The binder covers a surface of the replication initiation protein from Enhydrobacter aerosaccus where helices, strands and loops meet, presenting a mixture of nonpolar, polar and charged side chains. The binder itself is a 64-residue miniprotein with two helices.

Target sequence: MYELNAYCGQQSSIIITKPNTLVEASCNLTMAEYDLITLAINKLYLQKSDSNQVIISVREFATANRVSSTYAYRVLKYCAESLPNKKLAVTLYKDLSAENTDELLVVRPNHSKYKTIATECHWVQNATYVEQTGFITLYFSDLVGHIISNTG

Starting binder sequence: SREALKEFFKKVFRQLEQPFKRLKESVKRRSPNGEERREMSKVLDKLYNVMRKQLEELEREVLD

Folding the sequences together gives this model.
Amino acid sequence: MYELNAYCGQQSSIIITKPNTLVEASCNLTMAEYDLITLAINKLYLQKSDSNQVIISVREFATANRVSSTYAYRVLKYCAESLPNKKLAVTLYKDLSAENTDELLVVRPNHSKYKTIATECHWVQNATYVEQTGFITLYFSDLVGHIISNTG
Amino acid sequence: SREALKEFFKKVFRQLEQPFKRLKESVKRRSPNGEERREMSKVLDKLYNVMRKQLEELEREVLD
């Protein structure tokens, strides 16, 4: 945790954690996760449907990315757990209990009264792997799904 | 300070670009021959621009 000068002020009470750490944690996808996301986006784009849901089988992933079924199985299983936790986010906090209420923080105050000022972009809302059938179900976030559906 | 926040958002914008570069590389590996790559580039560029616009709006709100 690193400290910088106060936002818009000369106060040292605003604590700014490394901004790159927050963004890097949200964007630290593996190559396999990128391969799944791009396959899923393409499949949803080609579906021309109102749904944000895409189903990808082990066979589809393996064929599309030219990898073994064993590797594809491991990727889909891993991604079902990992992808819903991956986001691009910038989160700022306004400490409502501080005398200088115009100051903004990049580190969440403990149990102080605070207001969150944030933008978050999730890749998927939900991901489920079905063990015996060998496919993953991805449900894109509303933002991502909307953009894919409205690209012509 | 205002200058520190501007540098913070510069870093955020650079970090936003990296995932999209990787997504485009993934599409290129899967479909080097053009049609999927071209269509996916349009989708990914639009997604990037929407996300960037949201971050620019947040930057504006923070900086006045």

Every structure and binding effect described here is predicted by computation, not measured. Each round mutates binder residues in the best design so far and is judged against that design.

Would histidine in place of Arg22, with tryptophan in place of Lys42, be considered an affinity-maturing change?

Prediction: No, it erodes affinity severely. In the starting design, Arg22 on the first helix rests against target Tyr34, while Lys42 on the second grazes target Thr151 and Gly152. The variant cannot be placed reliably, so contacts do not explain the loss.

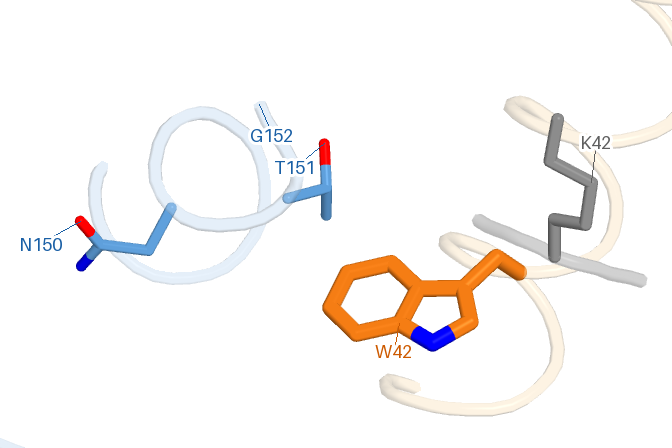
Tryptophan (new side chain, orange) in place of Lys42 (old, gray), with target Asn150, Thr151 and Gly152 (blue). Throughout, dashed lines are the polar contacts of just the one model drawn; the text counts only contacts that most of the models share.

How would tryptophan in place of Phe8 and leucine in place of Val43 change the interaction with the target?

Prediction: They would weaken it greatly. Phe8 originally touches target Val90, and Val43 sits among target Tyr45, Ile148 and Thr151. No trustworthy pose emerges. Both replacements are larger, so crowding is possible at either site.

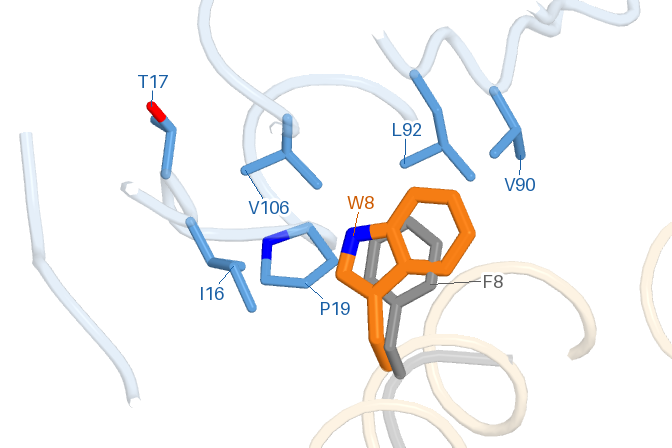
Tryptophan in place of Phe8, overlaid on the earlier pose, with target Val90 and Leu92.

Does glutamine in place of both Phe8 and Arg30 improve binding to the target?

Prediction: Yes, and both mutations are carried forward. The binder shifts, and position 8 leaves target Val90 to contact target Leu22 and Leu104 and hydrogen-bond to the backbone of target Val23. Position 30 trades hydrogen bonds with target Thr38 for bonds to target Asn65 and the backbone of target Asp35. Glutamine's amide can both donate and accept hydrogen bonds, which may suit these sites, though neither mutation is tested alone.

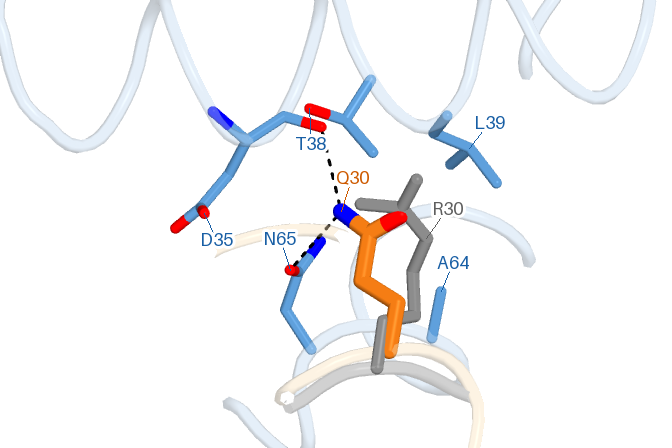
Glutamine in place of Arg30, with the old binder overlaid on the new pose, near target Asp35, Thr38 and Asn65.

Would glutamate in place of Lys11, asparagine in place of Gln15 and glutamine in place of Leu23 hurt the binder's grip on the target?

Prediction: Yes, they would weaken binding sharply. Lys11 and Gln15 make little or no contact beforehand, but Leu23 nestles against target Tyr34, Ile37 and Trp123. A polar amide in that greasy pocket is a plausible cause, though there is no dependable pose to check.

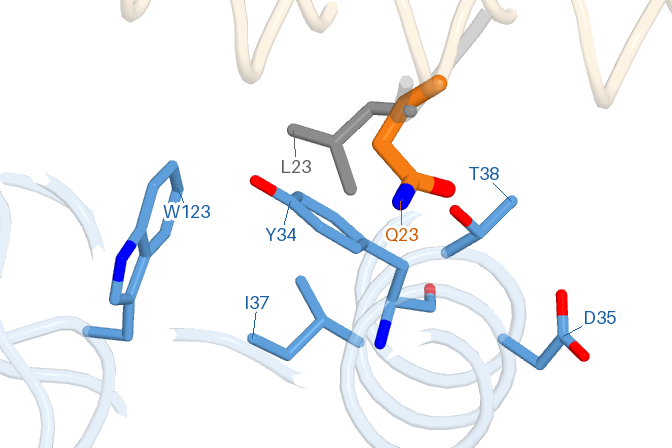
Glutamine in place of Leu23, overlaid on the earlier pose, with target Tyr34, Ile37 and Trp123.

Would asparagine in place of Ser1, glutamine in place of Glu3 and glycine in place of Ala4 mature affinity?

Prediction: No, affinity stays about flat, and the mutations are not kept. None of these N-terminal positions holds a lasting contact beforehand, and afterward Asn1 merely brushes target Pro19.

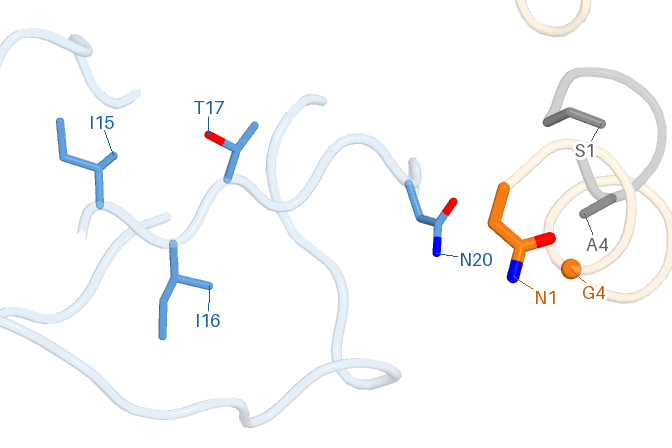
Asparagine in place of Ser1 and glycine in place of Ala4, with target Ile16, Thr17 and Asn20.

How would phenylalanine in place of Leu23 and isoleucine in place of Val43 change the interaction?

Prediction: They would strengthen it, and both join the best design so far. Phe23 keeps leucine's contacts with target Tyr34, Ile37 and Trp123 and reaches target Leu29 too. Ile43 retains target Tyr45, Ile148 and Thr151 while adding target Ile41. Either or both may fill nonpolar space that the smaller residues leave open.

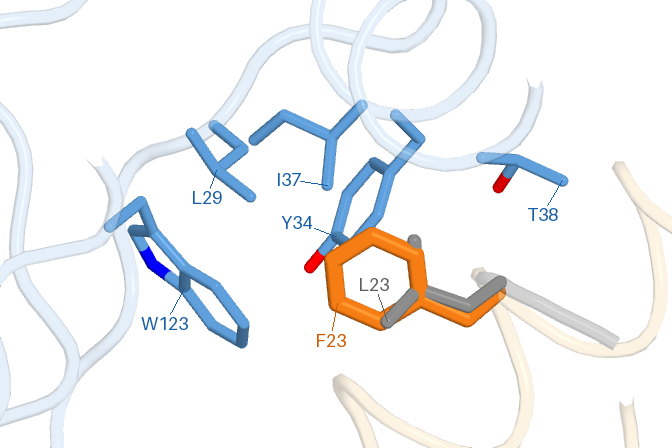
Phenylalanine in place of Leu23, with target Leu29, Tyr34, Ile37 and Trp123.

Do valine in place of Leu16, leucine in place of Gln30 and valine in place of Ile43 improve binding?

Prediction: No, they make binding much worse, and the binder's placement becomes uncertain. Leu16, which touches target Leu88, is shortened, as is Ile43 beside target Ile41. Leucine also lacks the amide that links Gln30 to target Asn65 and the target backbone. Any of these could contribute.

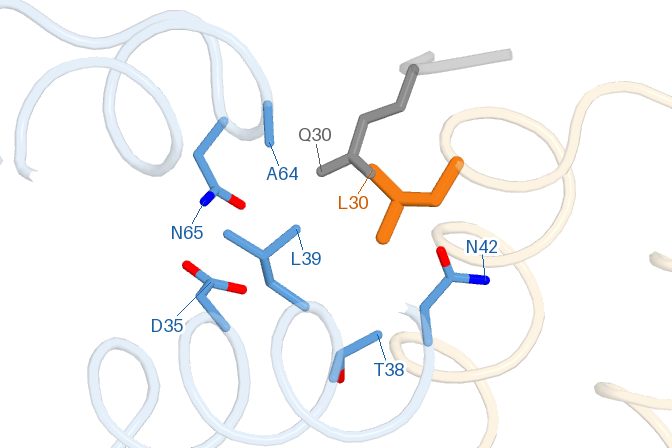
Leucine in place of Gln30, with target Asp35, Leu39 and Asn65.

Would the variant with asparagine in place of Gln30 and alanine in place of Glu39 hurt the binder's grip?

Prediction: Yes, it would weaken binding greatly. In a shifted pose, Asn30 still bonds to target Asn65 but loses glutamine's packing and its bonds to the backbone of target Asp35 and Leu39, perhaps because it is one carbon shorter. Ala39 touches target Tyr45 without glutamate's hydrogen bond.

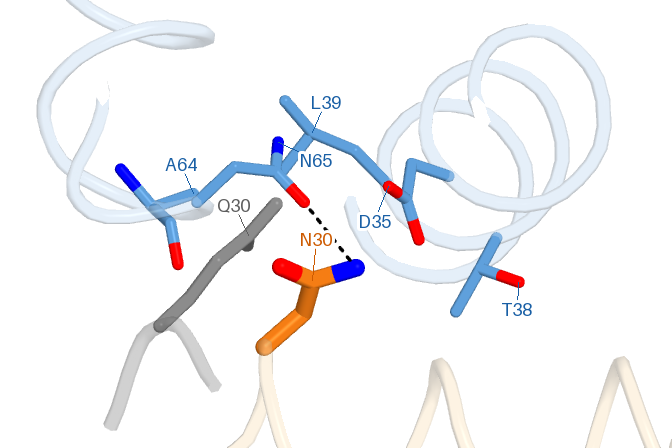
Asparagine in place of Gln30, with target Asp35, Leu39 and Asn65.

Would isoleucine in place of Pro19, with tyrosine in place of both Leu44 and Val50, count as affinity maturation?

Prediction: Yes, it matures affinity, and all three mutations are kept. Where Pro19 touches target Cys27 and Tyr34, Ile19 covers target Ala25, Ser26, Cys27 and Leu88. Removing proline may also steady the first helix. Leu44 only skims target Ile41, whereas Tyr44 lies against it and hydrogen-bonds to target Thr38. Tyr50 keeps target Leu143 but loses target Ile147. The credit cannot be divided among them.

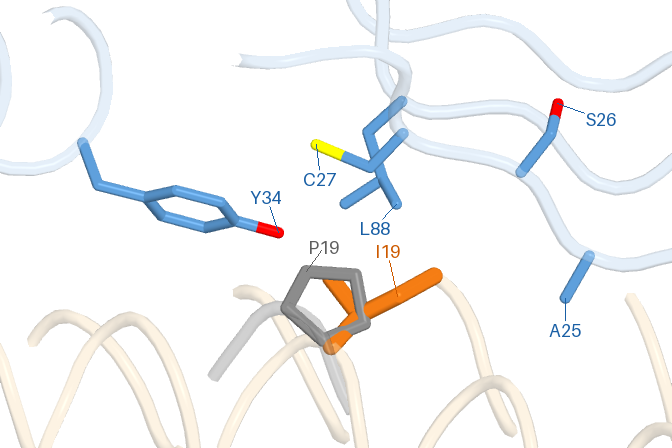
Isoleucine in place of Pro19, with target Ala25, Ser26, Cys27 and Leu88.

How would arginine in place of Lys11 and glutamate in place of Gln54 change the interaction?

Prediction: They would weaken it severely. Position 11 gains just a glancing contact with target Asn20, and position 54 lets go of target Thr119. The binder moves, losing first-helix contacts with target Val23 and Glu24. The local changes do not readily explain so large an effect.

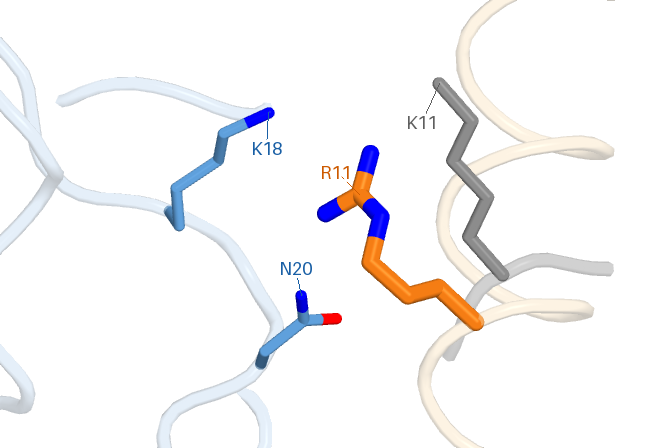
Arginine in place of Lys11, with target Lys18 and Asn20.

Do tyrosine in place of Gln30, glutamine in place of Ser31 and isoleucine in place of Tyr44 improve binding?

Prediction: No, they make binding far worse. Tyr30 leans on target Leu39 and Ala64 without glutamine's hydrogen bonds, and Ile44 gives up tyrosine's contacts with target Thr38 and Ile41. In the binder's loop, Gln31 meets target Arg66 more fully than serine does, apparently too little to compensate.

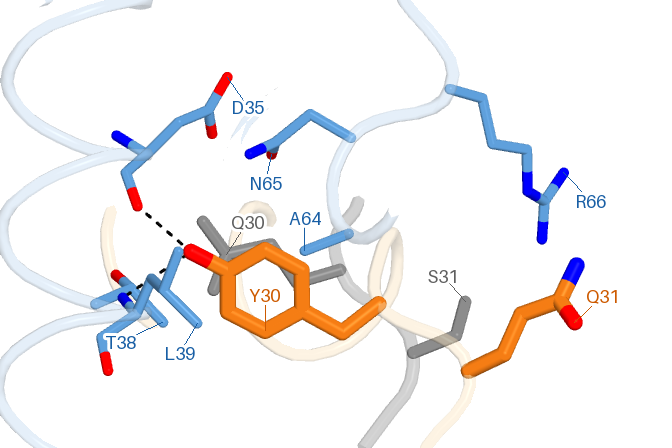
Tyrosine in place of Gln30 and glutamine in place of Ser31, with target Leu39, Ala64 and Arg66.

Would phenylalanine in place of Leu5, methionine in place of Phe20 and valine in place of Gln30 hurt the binder's grip?

Prediction: Yes, binding would be much weaker. The pose changes, position 5 loses its faint contacts, and position 20 leaves target Leu88. Val30 touches target Asp35, Thr38 and Leu39, but its side chain cannot hydrogen-bond, which may account for part of the loss.

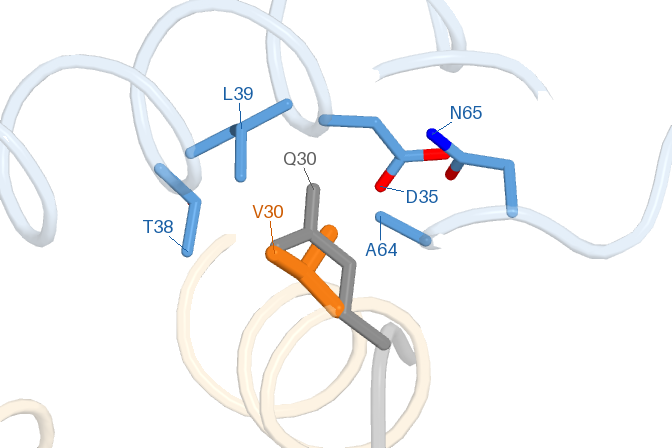
Valine in place of Gln30, with target Asp35, Thr38 and Leu39.

Would valine in place of Glu39, leucine in place of Ile43 and aspartate in place of Leu47 be an affinity-maturing combination?

Prediction: No, it erodes affinity steeply, leaving no credible pose. Beforehand, Glu39 and Ile43 both touch target Tyr45, and Leu47 lies against target Cys121, Trp123 and Ile147. Burying aspartate's charge there is probably costly, although the other mutations may matter too.

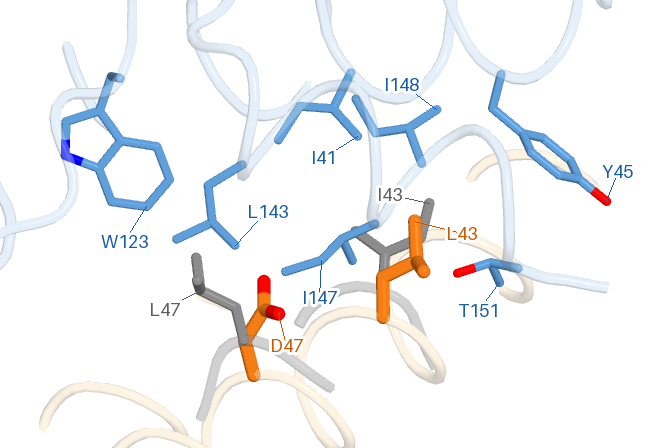
Aspartate in place of Leu47 and leucine in place of Ile43, overlaid on the earlier pose, with target Tyr45, Trp123 and Ile147.

How would methionine in place of Leu16 and glutamate in place of Arg29 change the interaction?

Prediction: They would weaken it. Position 16 switches from target Ala25 to target Leu88. Arg29 rests on target Met31 and forms a salt bridge with target Asp35, and Glu29 loses both, though a backbone hydrogen bond to target Arg66 survives. Its negative charge now sits close to that aspartate, so repulsion likely contributes.

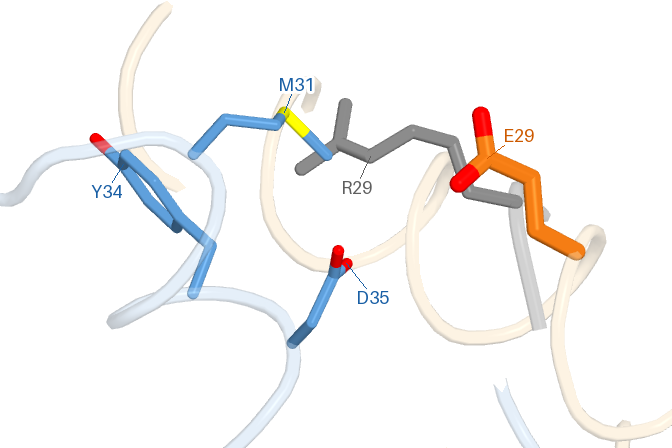
Glutamate in place of Arg29, with target Met31, Tyr34 and Asp35.

Do tyrosine in place of Phe20, methionine in place of Phe23 and glycine in place of Lys42 improve binding?

Prediction: No, they make binding much worse. The binder repositions, with position 20 losing target Leu88 and position 42 losing target Thr151. Met23 retains target Tyr34 and Trp123 but misses target Cys27, Leu29 and Ile37, suggesting that it fills the pocket less well. Glycine may also loosen the second helix.

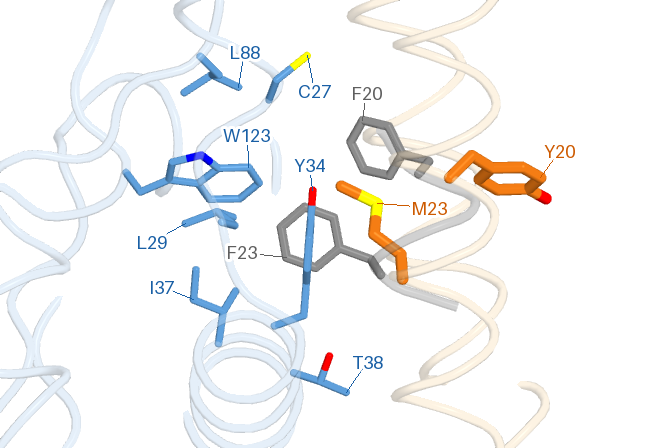
Methionine in place of Phe23 and tyrosine in place of Phe20, with target Tyr34, Leu88 and Trp123.

Would aspartate in place of Glu39 and arginine in place of Lys42 hurt the binder's grip?

Prediction: No, binding should hold steady, and the best design so far is unchanged. Both mutations preserve charge and partners. Asp39 stays on target Tyr45, adding a hydrogen bond, and Arg42 stays on target Thr151. An extra hydrogen bond need not bring a net gain.

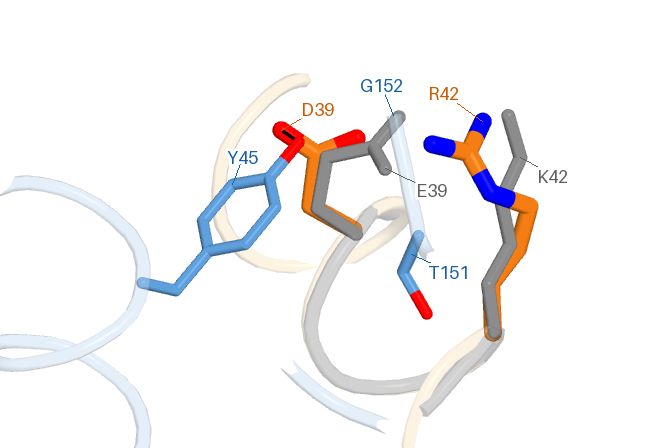
Aspartate in place of Glu39 and arginine in place of Lys42, with target Tyr45 and Thr151.

Would histidine in place of the binder's Ser26 and tryptophan in place of Leu47 mature affinity?

Prediction: No, they erode affinity heavily. The small serine fits against target Tyr34 and hydrogen-bonds to target Asp35 and Thr38, while Leu47 abuts target Trp123. Rings may be too bulky for either spot, but the variant's pose is too uncertain to tell.

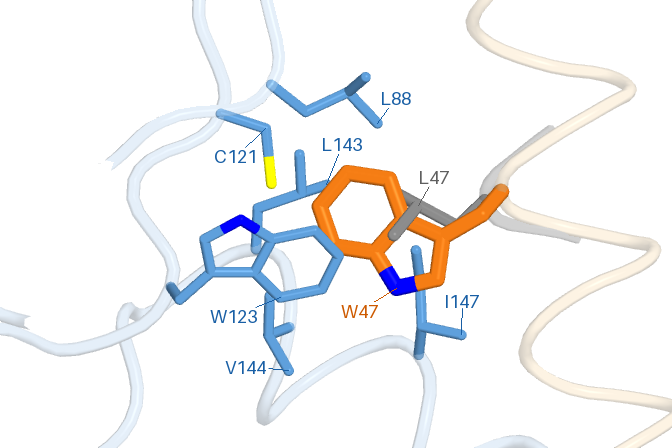
Tryptophan in place of Leu47, overlaid on the earlier pose, with target Cys121, Trp123 and Ile147.

How would tryptophan in place of Phe23 and methionine in place of Leu47 change the interaction?

Prediction: They would weaken it greatly. Phe23 and Leu47 both meet target Trp123, and their replacements yield no reliable arrangement. Since both remain hydrophobic, size and shape seem the likelier problem.

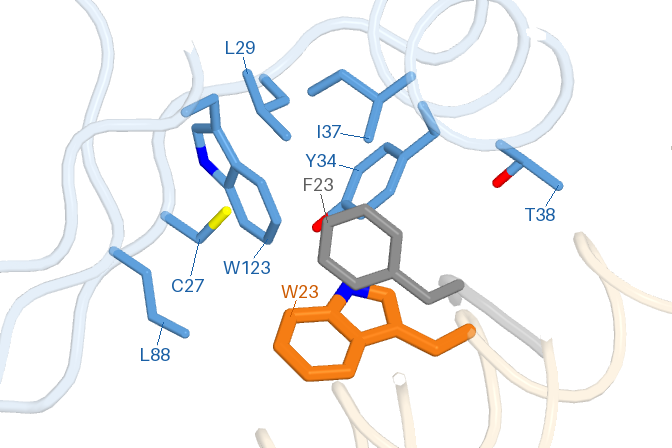
Tryptophan in place of Phe23, overlaid on the earlier pose, with target Leu29, Tyr34 and Trp123.

Do glycine in place of Ala4 and glutamine in place of Leu16 improve binding?

Prediction: No, they make binding far worse. Position 4 loses a light touch on target Leu104, position 16 leaves target Ala25, and the displaced binder sheds contacts with target Val23 and Glu24. Gly4 appears in an earlier neutral round, so suspicion falls more on the polar Gln16, though that comparison involves a different design.

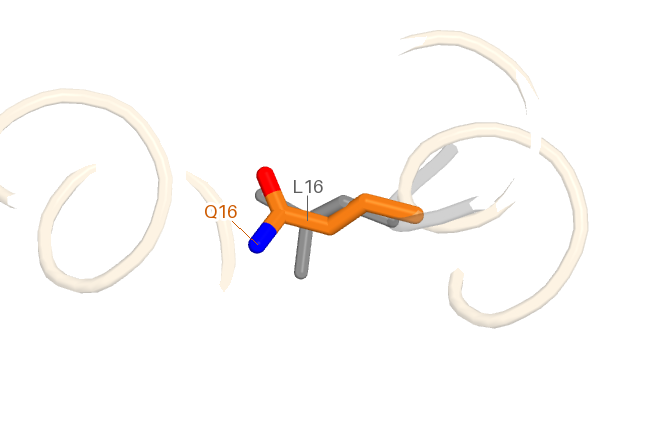
Glutamine in place of Leu16, with the old binder overlaid on the new pose.

The best design overall carries Gln8, Ile19, Phe23, Gln30, Ile43, Tyr44 and Tyr50. It has a confidently modelled interface and is predicted to bind far better than the starting design.

Final binder sequence: SREALKEQFKKVFRQLEQIFKRFKESVKRQSPNGEERREMSKIYDKLYNYMRKQLEELEREVLD

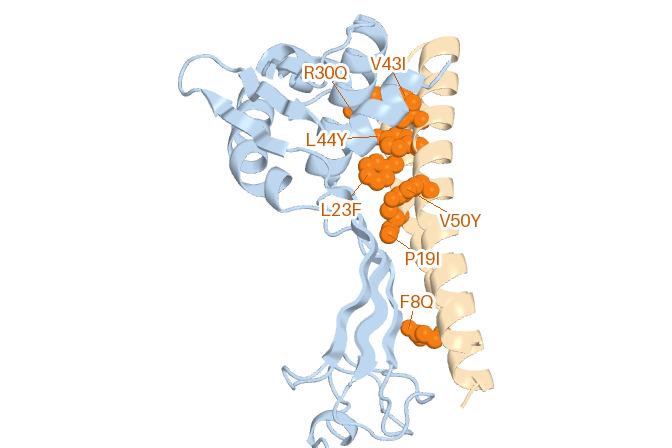
The whole final complex, with the target pale blue, the binder pale orange and side chains that differ from the start as orange spheres.

Because the mutations come in groups, what this target wants at each position remains an inference. The predictions favor a closely fitted hydrophobic center, with binder Phe23 among target Leu29, Tyr34, Ile37 and Trp123, and binder Leu47 against the same tryptophan. Around it they favor isoleucine at binder positions 19 and 43, with Leu16 and Phe20 retained.

They also favor polar side chains of suitable reach: binder Gln8 at the backbone of target Val23, binder Gln30 linking target Asn65 to the backbone of target Asp35 and Leu39, binder Ser26 and Tyr44 bonding to target Thr38, and a positive binder Arg29 facing target Asp35. The binder's N-terminus appears tolerant, as do its positions 39 and 42 when their charges are preserved.

The predictions disfavor binders with polar or charged residues at 16, 23 or 47, a negative charge at 29, leucine at 43, or a shorter or hydrophobic substitute for Gln30. Even within the hydrophobic center, they favor fit over bulk, since every variant with tryptophan or methionine at 23 or 47 is expected to bind much more weakly.